# Reading a nanobody interface on MbtH

The nanobody covers a mixed surface of strands, helix and adjoining loops on MbtH, a small bacterial antibiotic synthesis protein. All structures and binding outcomes here are computed, not measured.

Target sequence: MADENTYQVLINDEEQYSLWPSDKEIPAGWRATGHRGSRQECMDHVDEVWTDMRPRSLRERMASLEG

Starting nanobody: DVQLVESGGGLVQAGGSLRVSCAASGRTIDDYTMGWFRQAPGKEREFVAAIKGSRGTTYYADSVKGRFTISRDSAKNTVYLQMNSLKPEDTAVYYCAAQDFTTLGGIDDESKVDYWGQGTQVTVSS

The two are predicted to dock like this:
């Protein structure tokens, strides 16, 4: 098997991301983003899209306090 | 597995600056999300800062944002925490942390940290 598509990128409800092996069952609380690739390709994708590492619930709480 | 050793702690006056370092061995820091936590006497360990990926995306706790800077030097396999405008409440043991990219959850949750250093003491006098 070649290296391509051995990993996928998962996301949770806090908009946090992780890499996960493509051939393993996705754990509860996480869902597929649809991005698959080599380990490095998935890492690069996460670097590109996850630009605010604060959990979503914290971001929403802070916005609510400002409003 | 990665092994983490912190250094650079010490005594510093309020308003001063200090840089702590985390030297990694066994694996390259490029394979992890790297971060810093701290624990003051009688308090729970709390997240301070993280840096991840080849682009070096950073994340800071609100209490240190604008005063602390996390950085890395992949050639030396070392992560740094530059601490400026130090306050007595910054007094703590500072711990280096590493999280594998396949660990589910954010590094800001200490239960999701895979590897810890032994800590380095920072004391800020008034």
């Amino acid at each position: 098997m070649a290296d391509e598509n051995t990993y996928q990128v998962l996301i949770n409800d806090e908009e946090q991301y992780s890499l996960w092996p493509s051939d393993k069952e996705i754990p509860a609380g996480w869902r597929a983003t649809g991005h698959r690739g080599s380990r490095q390709e998935c890492m690069d994708h996460v670097d590109e899209v996850w630009t605010d590492m604060r959990p979503r619930s914290l971001r929403e709480r802070m916005a609510s306090l400002e409003g | 597995d990665v092994q983490l050793v912190e250094s650079g702690g010490g005594l510093v006056q309020a308003g001063g600056s200090l840089r702590v370092s985390c030297a990694a061995s066994g694996r390259t820091i490029d394979d992890y999300t790297m971060g810093w936590f701290r624990q003051a006497p009688g308090k729970e360990r709390e997240f301070v800062a993280a840096i991840k990926g080849s682009r070096g995306t950073t994340y800071y706790a609100d209490s240190v944002k604008g005063r602390f800077t996390i950085s890395r030097d992949s050639a030396k396999n070392t992560v740094y925490l530059q601490m400026n405008s130090l306050k007595p409440e910054d007094t703590a043991v500072y711990y280096c942390a590493a999280q594998d990219f396949t660990t589910l959850g954010g590094i800001d949750d200490e239960s999701k940290v895979d590897y810890w250093g032994q800590g380095t003491q920072v004391t800020v006098s008034s």

Numbering runs sequentially along each chain and follows no antibody scheme. At the outset, the binder's CDR3 pairs with the target strand at L19 and reaches W20, P27 and W30. CDR2 lies against target D47, W50, M53 and R54, while CDR1 meets target R39. Each candidate is made from, and compared with, the best design so far, the incumbent.

## Y59L

Here Y59L, in CDR2, is examined, and predicted binding is essentially unaffected. Leucine packs on target M53 and R54 just as tyrosine does, and binder R55 picks up target E48. The ring and hydroxyl seem dispensable in this setting, but removing them brings no advantage, so the incumbent stays.

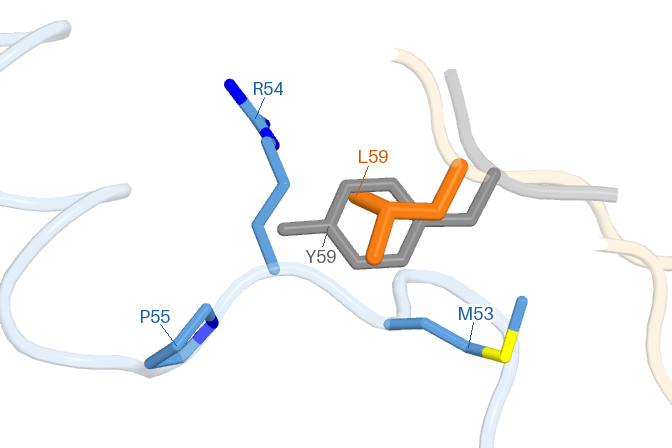
Y59L beside target M53, R54 and P55, with the old side chain gray, the new one orange and target residues blue. Each close-up shows one of several predicted models, with close polar atoms joined by dashes; the description keeps to bonds found in a majority of the models.

## G105A

Owing to G105A, in CDR3, the modelled complex weakens sharply. The glycine only grazes target Q16 and W30, and the alanine variant has no reliable pose to inspect. Perhaps the loop needs a backbone conformation that favors glycine, or has no room for a methyl group. Glycine stays.

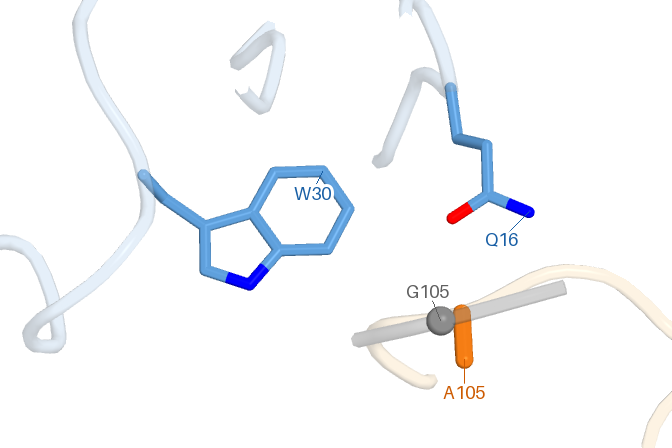
G105A with target Q16 and W30.

## F101L

If F101L is tested, it should come out level with the incumbent. Leucine keeps this CDR3 position's backbone hydrogen bonds to target S18 and L19 and its packing on L19 and M43. An aliphatic side chain apparently serves as well as the ring, and the starting design stands.

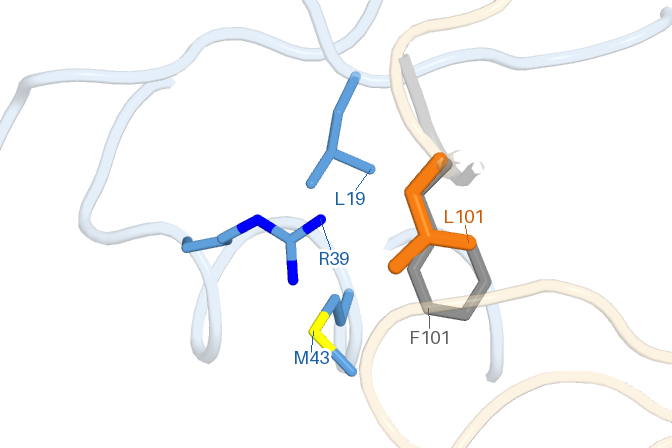
F101L with target L19, R39 and M43.

## K52L/G53F/S54G

In simulations of the complex, the CDR2 variant K52L/G53F/S54G is predicted to bind more favorably than the incumbent. L52 gives up lysine's salt bridge to target D47 but still packs on W50 and M53. Where glycine hardly reached D47, F53 now lies against target L19, M43 and V46. G54 loses serine's backbone hydrogen bond to D47, and binder F101 gains contact with target Y7.

Burying nonpolar surface plausibly outweighs the lost polar contacts, though the substitutions arrive together and none can be credited alone. All three carry forward.

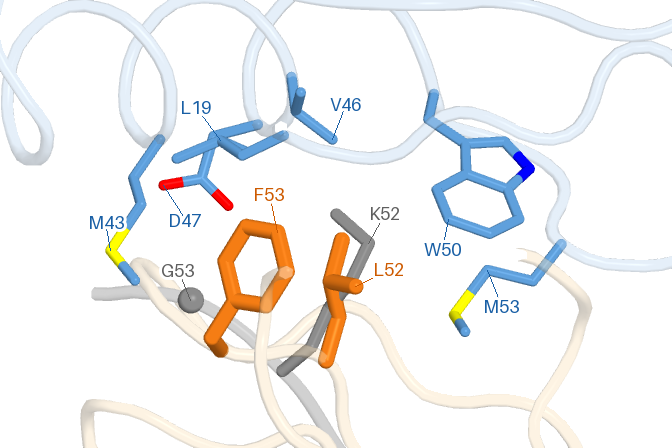
K52L and G53F with target L19, M43, V46, D47, W50 and M53.

## F101M

As a result of F101M, predicted affinity is gained. Methionine keeps the backbone pairing and packing with target L19, but loses phenylalanine's contacts with Y7, R39 and M43 and the hydrogen bond to S18. Around it, binder F53 shifts from target L19 toward D47, binder Y59 reaches target P55, and binder D100 replaces D31 in the salt bridge to target R39.

The residue's own contacts do not explain the gain. A flexible side chain may let the neighboring loops settle better. M101 joins the incumbent.

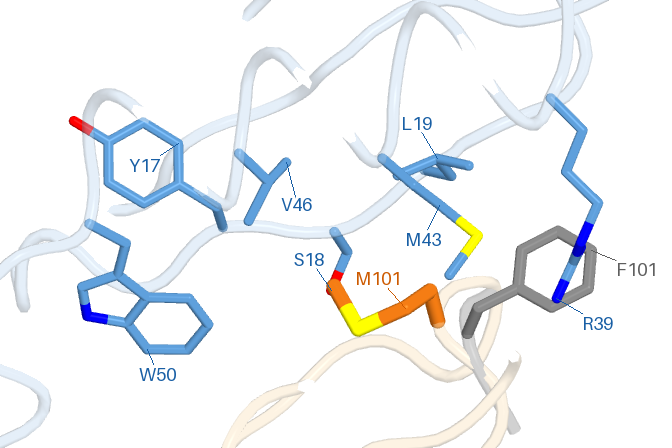
F101M with target S18, L19, R39, M43 and V46.

## G54D

Here the substitution is G54D, and predicted binding is greatly diminished. Aspartate, like glycine, makes only marginal contact with target D47. Binder D31 regains its salt bridge to target R39, and binder M101 adds packing on R39 and M43, to no avail. A carboxylate near D47 may be unfavorable, or the CDR2 turn may resist the larger residue. G54 stays.

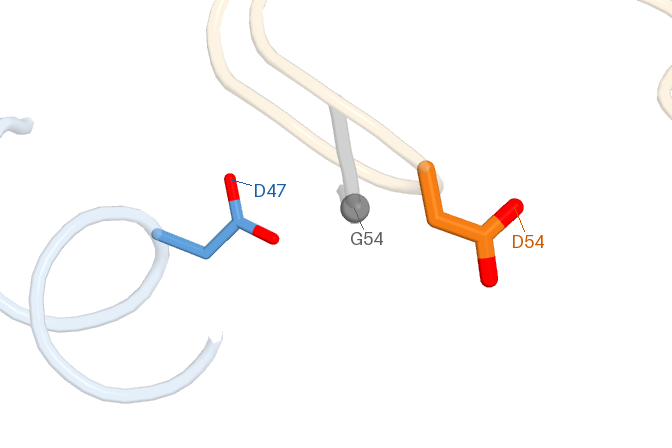
G54D beside target D47.

## F53G/G54S/M101Y

Owing to F53G/G54S/M101Y, the modelled complex ends up about as stable as before. Removing F53 takes away its packing on target M43, V46 and D47, while S54 only brushes D47 and binder R55 loses its backbone hydrogen bond there. Meanwhile Y101 keeps the L19 contacts, packs on target M43 and V46, and hydrogen bonds to S18 and D47. Binder L52 also reaches V46.

I read this as compensation, with a ring from CDR3 covering the helix face that CDR2 vacates. The incumbent is retained.

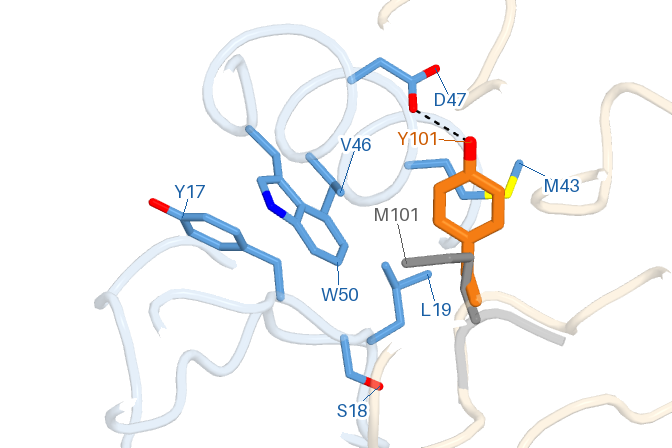
M101Y with target S18, L19, M43, V46 and D47.

## F53L

If F53L is tested, it should fall behind the incumbent. Phenylalanine spans target M43, V46 and D47, whereas leucine reaches only M43. With no tyrosine at binder position 101 to compensate, the smaller side chain probably leaves this helix face underpacked. F53 stays.

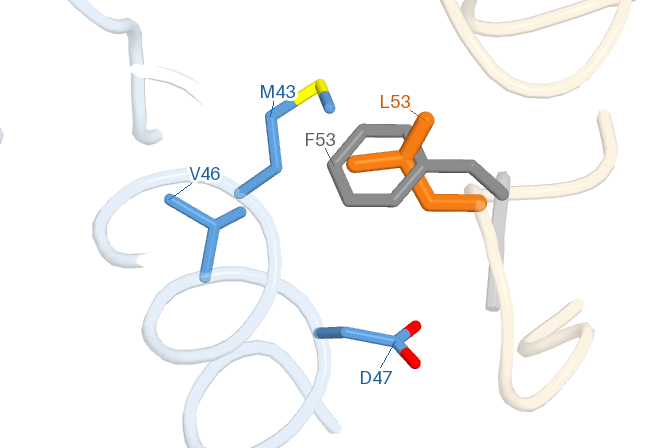
F53L with target M43, V46 and D47.

## T33I

In simulations, the CDR1 variant T33I is predicted to bind more favorably than the incumbent. Threonine scarcely contacts target M53, but isoleucine packs on both W50 and M53. Binder M101 also gains contact with target S18 and V46. Isoleucine keeps the β-branch while trading a hydroxyl for hydrocarbon, which should suit a tryptophan and methionine surface. I33 carries forward.

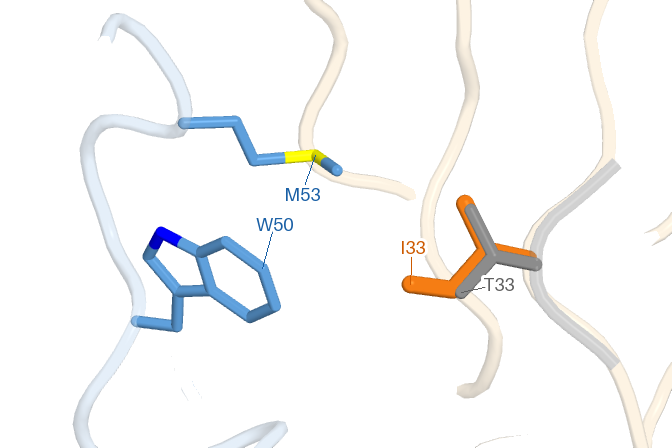
T33I with target W50 and M53.

## G106I

As a result of G106I, in CDR3, predicted affinity is lost. Isoleucine packs on target Q16, which glycine only skims, and binder D31 recovers its salt bridge to target R39. However, binder T103 loses its backbone hydrogen bond to target S18. The bulk may displace the loop from the strand, costing more than the new contacts return. G106 stays.

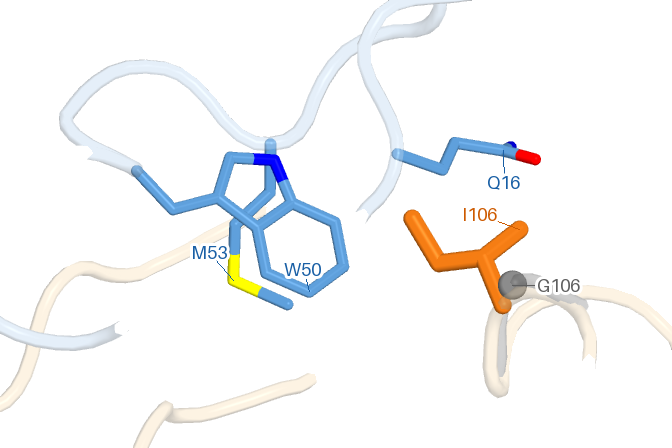
G106I with target Q16, W50 and M53.

## Y59H

Here Y59H is examined, and it diminishes predicted binding. Histidine holds on to target M53 and R54 but loses tyrosine's contact with P55. Leucine was tolerated earlier without reaching P55, so that loss may not be the whole story. The more polar imidazole may be a poorer partner for this patch. Y59 stays.

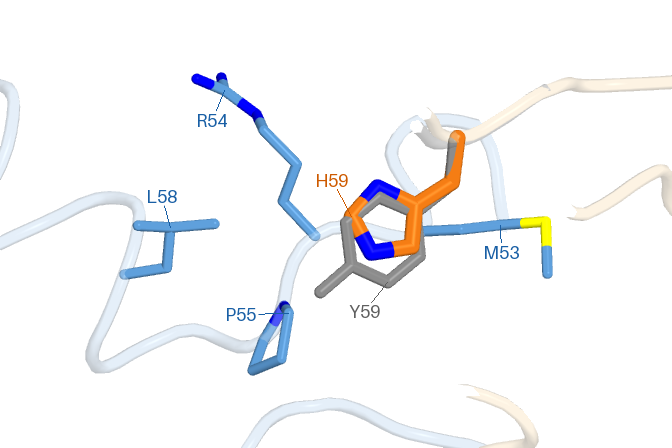
Y59H with target M53, R54, P55 and L58.

## D30N

With D30N, in CDR1, the modelled complex holds about as well as before. Both side chains sit at the fringe of the interface, with only a glancing approach to target M43. The charge seems to matter little here, and the incumbent is unchanged.

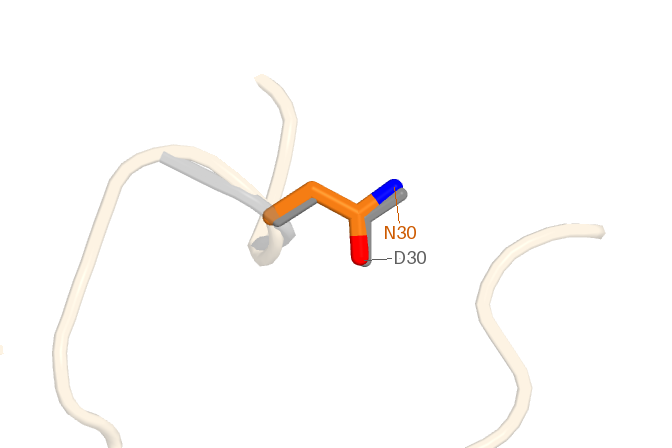
D30N, with no target residue close enough to be drawn.

## G54D/Y59W/D108E

If G54D/Y59W/D108E is tested, it should finish far behind the incumbent. W59 extends tyrosine's packing to target L58, and E108 in CDR3 turns a slight contact with target Q16 into a hydrogen bond. But D54 now presses on target D47, with its charge close to both D44 and D47. Binder F53 loses target M43 and V46, and binder L52 trades W50 for M43, although binder D31 gains R39 and M43.

Repulsion that unseats CDR2 is a plausible cause, since G54D alone also fares very poorly. None of the three is kept.

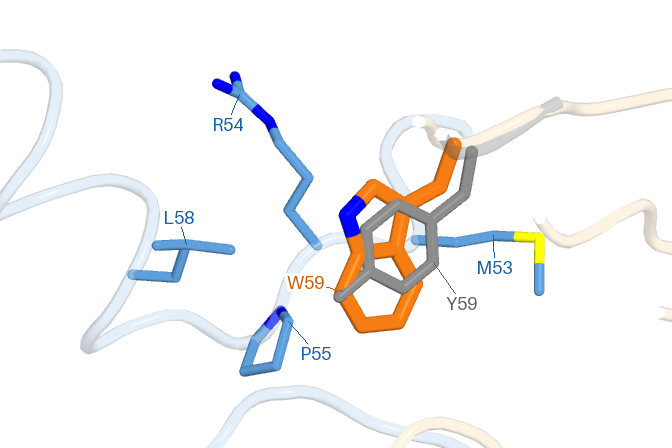
Y59W with target M53, R54, P55 and L58.

## Y59W

In simulations, Y59W on its own is expected to bind about as favorably as the incumbent. Tryptophan covers the same target M53, R54 and P55 as tyrosine, this time without reaching L58. The larger ring fits but adds nothing evident, making it an unlikely cause of the previous candidate's decline. Y59 is retained.

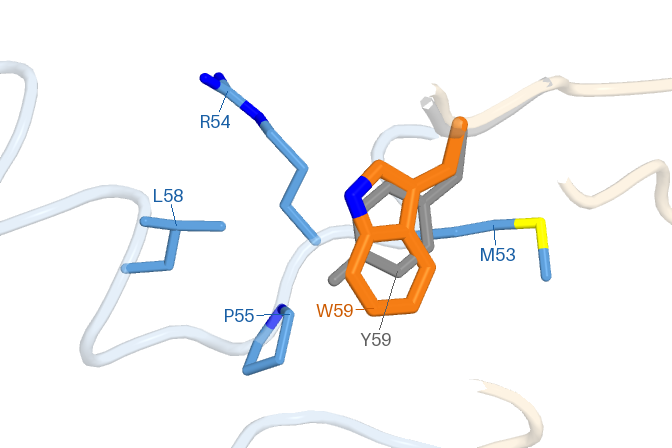
Y59W alone, with target M53, R54, P55 and L58.

## L104R

As a result of L104R, in CDR3, a great deal of predicted affinity is lost. Arginine lies against the same target W20, P27 and W30 as leucine, but presumably pays heavily to bring its charge into that nonpolar pocket. Elsewhere, binder R27 approaches the like-charged target R39, and binder I107 takes over from I33 on target M53. L104 stays.

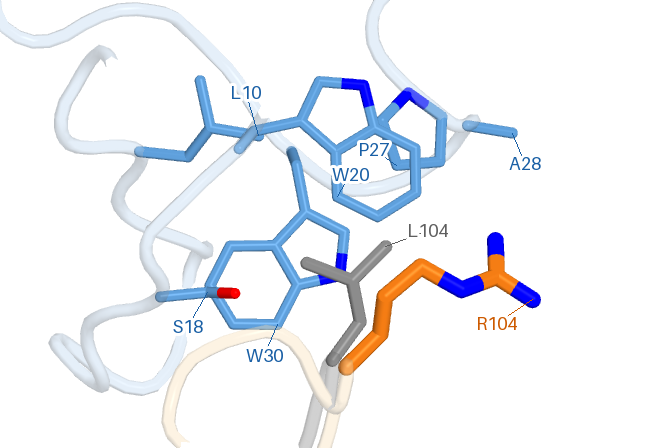
L104R with target L10, W20, P27 and W30.

## G54Q

Here G54Q is examined, and predicted binding drops steeply. Glutamine makes a backbone hydrogen bond to target D47 that glycine lacks, but binder R55 loses its salt bridge to D47, and binder T103 its hydrogen bond to target S18. Since glutamine is neutral, charge cannot be the only problem at this position. Size likely matters too, as only glycine and serine appear tolerated. G54 stays.

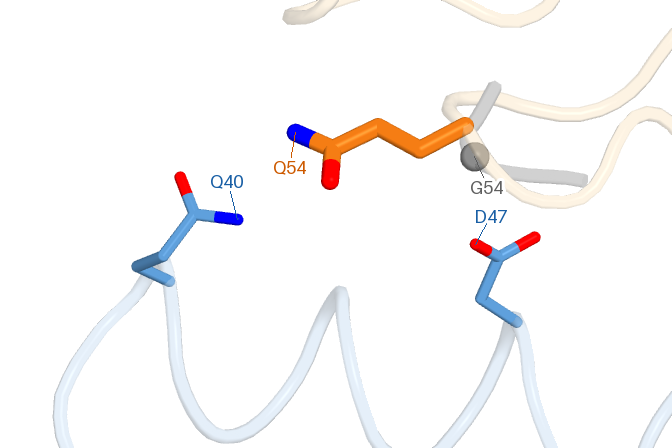
G54Q with target Q40 and D47.

## F53M/L104F/D108H

Owing to F53M/L104F/D108H, the modelled complex is much weaker. The substitutions replace F53 on the target helix, L104 in the tryptophan pocket and D108 at the margin near target Q16 and P55. No dependable pose emerges, so the new contacts cannot be read and no single substitution can be blamed. The incumbent stands.

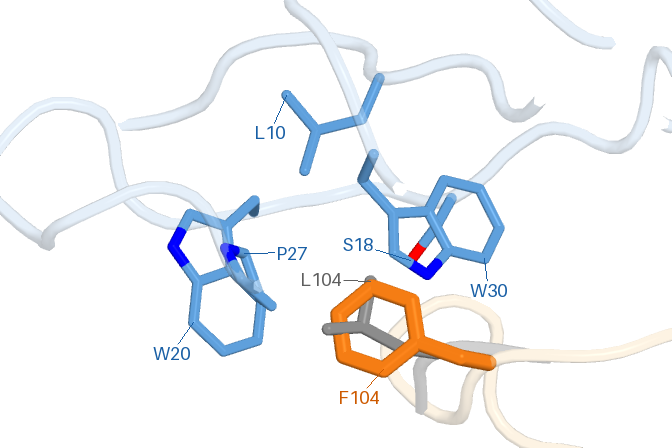
L104F with target L10, W20, P27 and W30.

## The final design and what MbtH asks of a binder

The best design carries T33I/K52L/G53F/S54G/F101M. It has a confidently modelled interface and is predicted to bind far better than the start.

Final nanobody: DVQLVESGGGLVQAGGSLRVSCAASGRTIDDYIMGWFRQAPGKEREFVAAILFGRGTTYYADSVKGRFTISRDSAKNTVYLQMNSLKPEDTAVYYCAAQDMTTLGGIDDESKVDYWGQGTQVTVSS

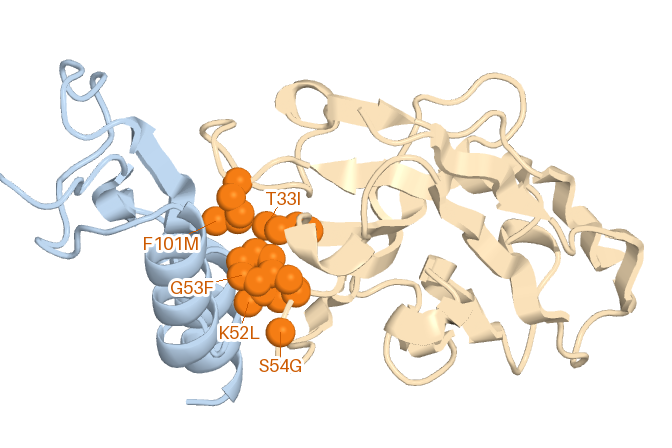
The whole final complex, with the target pale blue, the binder pale orange and side chains that differ from the start as orange spheres.

The predictions favor nonpolar coverage of three target patches. W50 and M53 take aliphatic side chains, here binder I33 and L52. The helix face at M43 and V46 favors a ring, supplied by binder F53 or apparently by tyrosine at binder position 101. The W20, P27 and W30 pocket suits binder L104 and strongly disfavors arginine.

Polar contacts frame this packing. Binder M101, the favored residue alongside F53, pairs its backbone with target L19, and binder T103 hydrogen bonds to target S18. Binder R55 and D100 form salt bridges with target D47 and R39, respectively. Binder position 59, over target M53, R54 and P55, accepts tyrosine, tryptophan or leucine more readily than histidine.

The models also favor keeping binder position 54 small and uncharged, and glycine at binder positions 105 and 106. Avoid placing an acid beside target D44 and D47 or adding bulk at these loop positions, where even a newly gained contact can come with weaker predicted binding.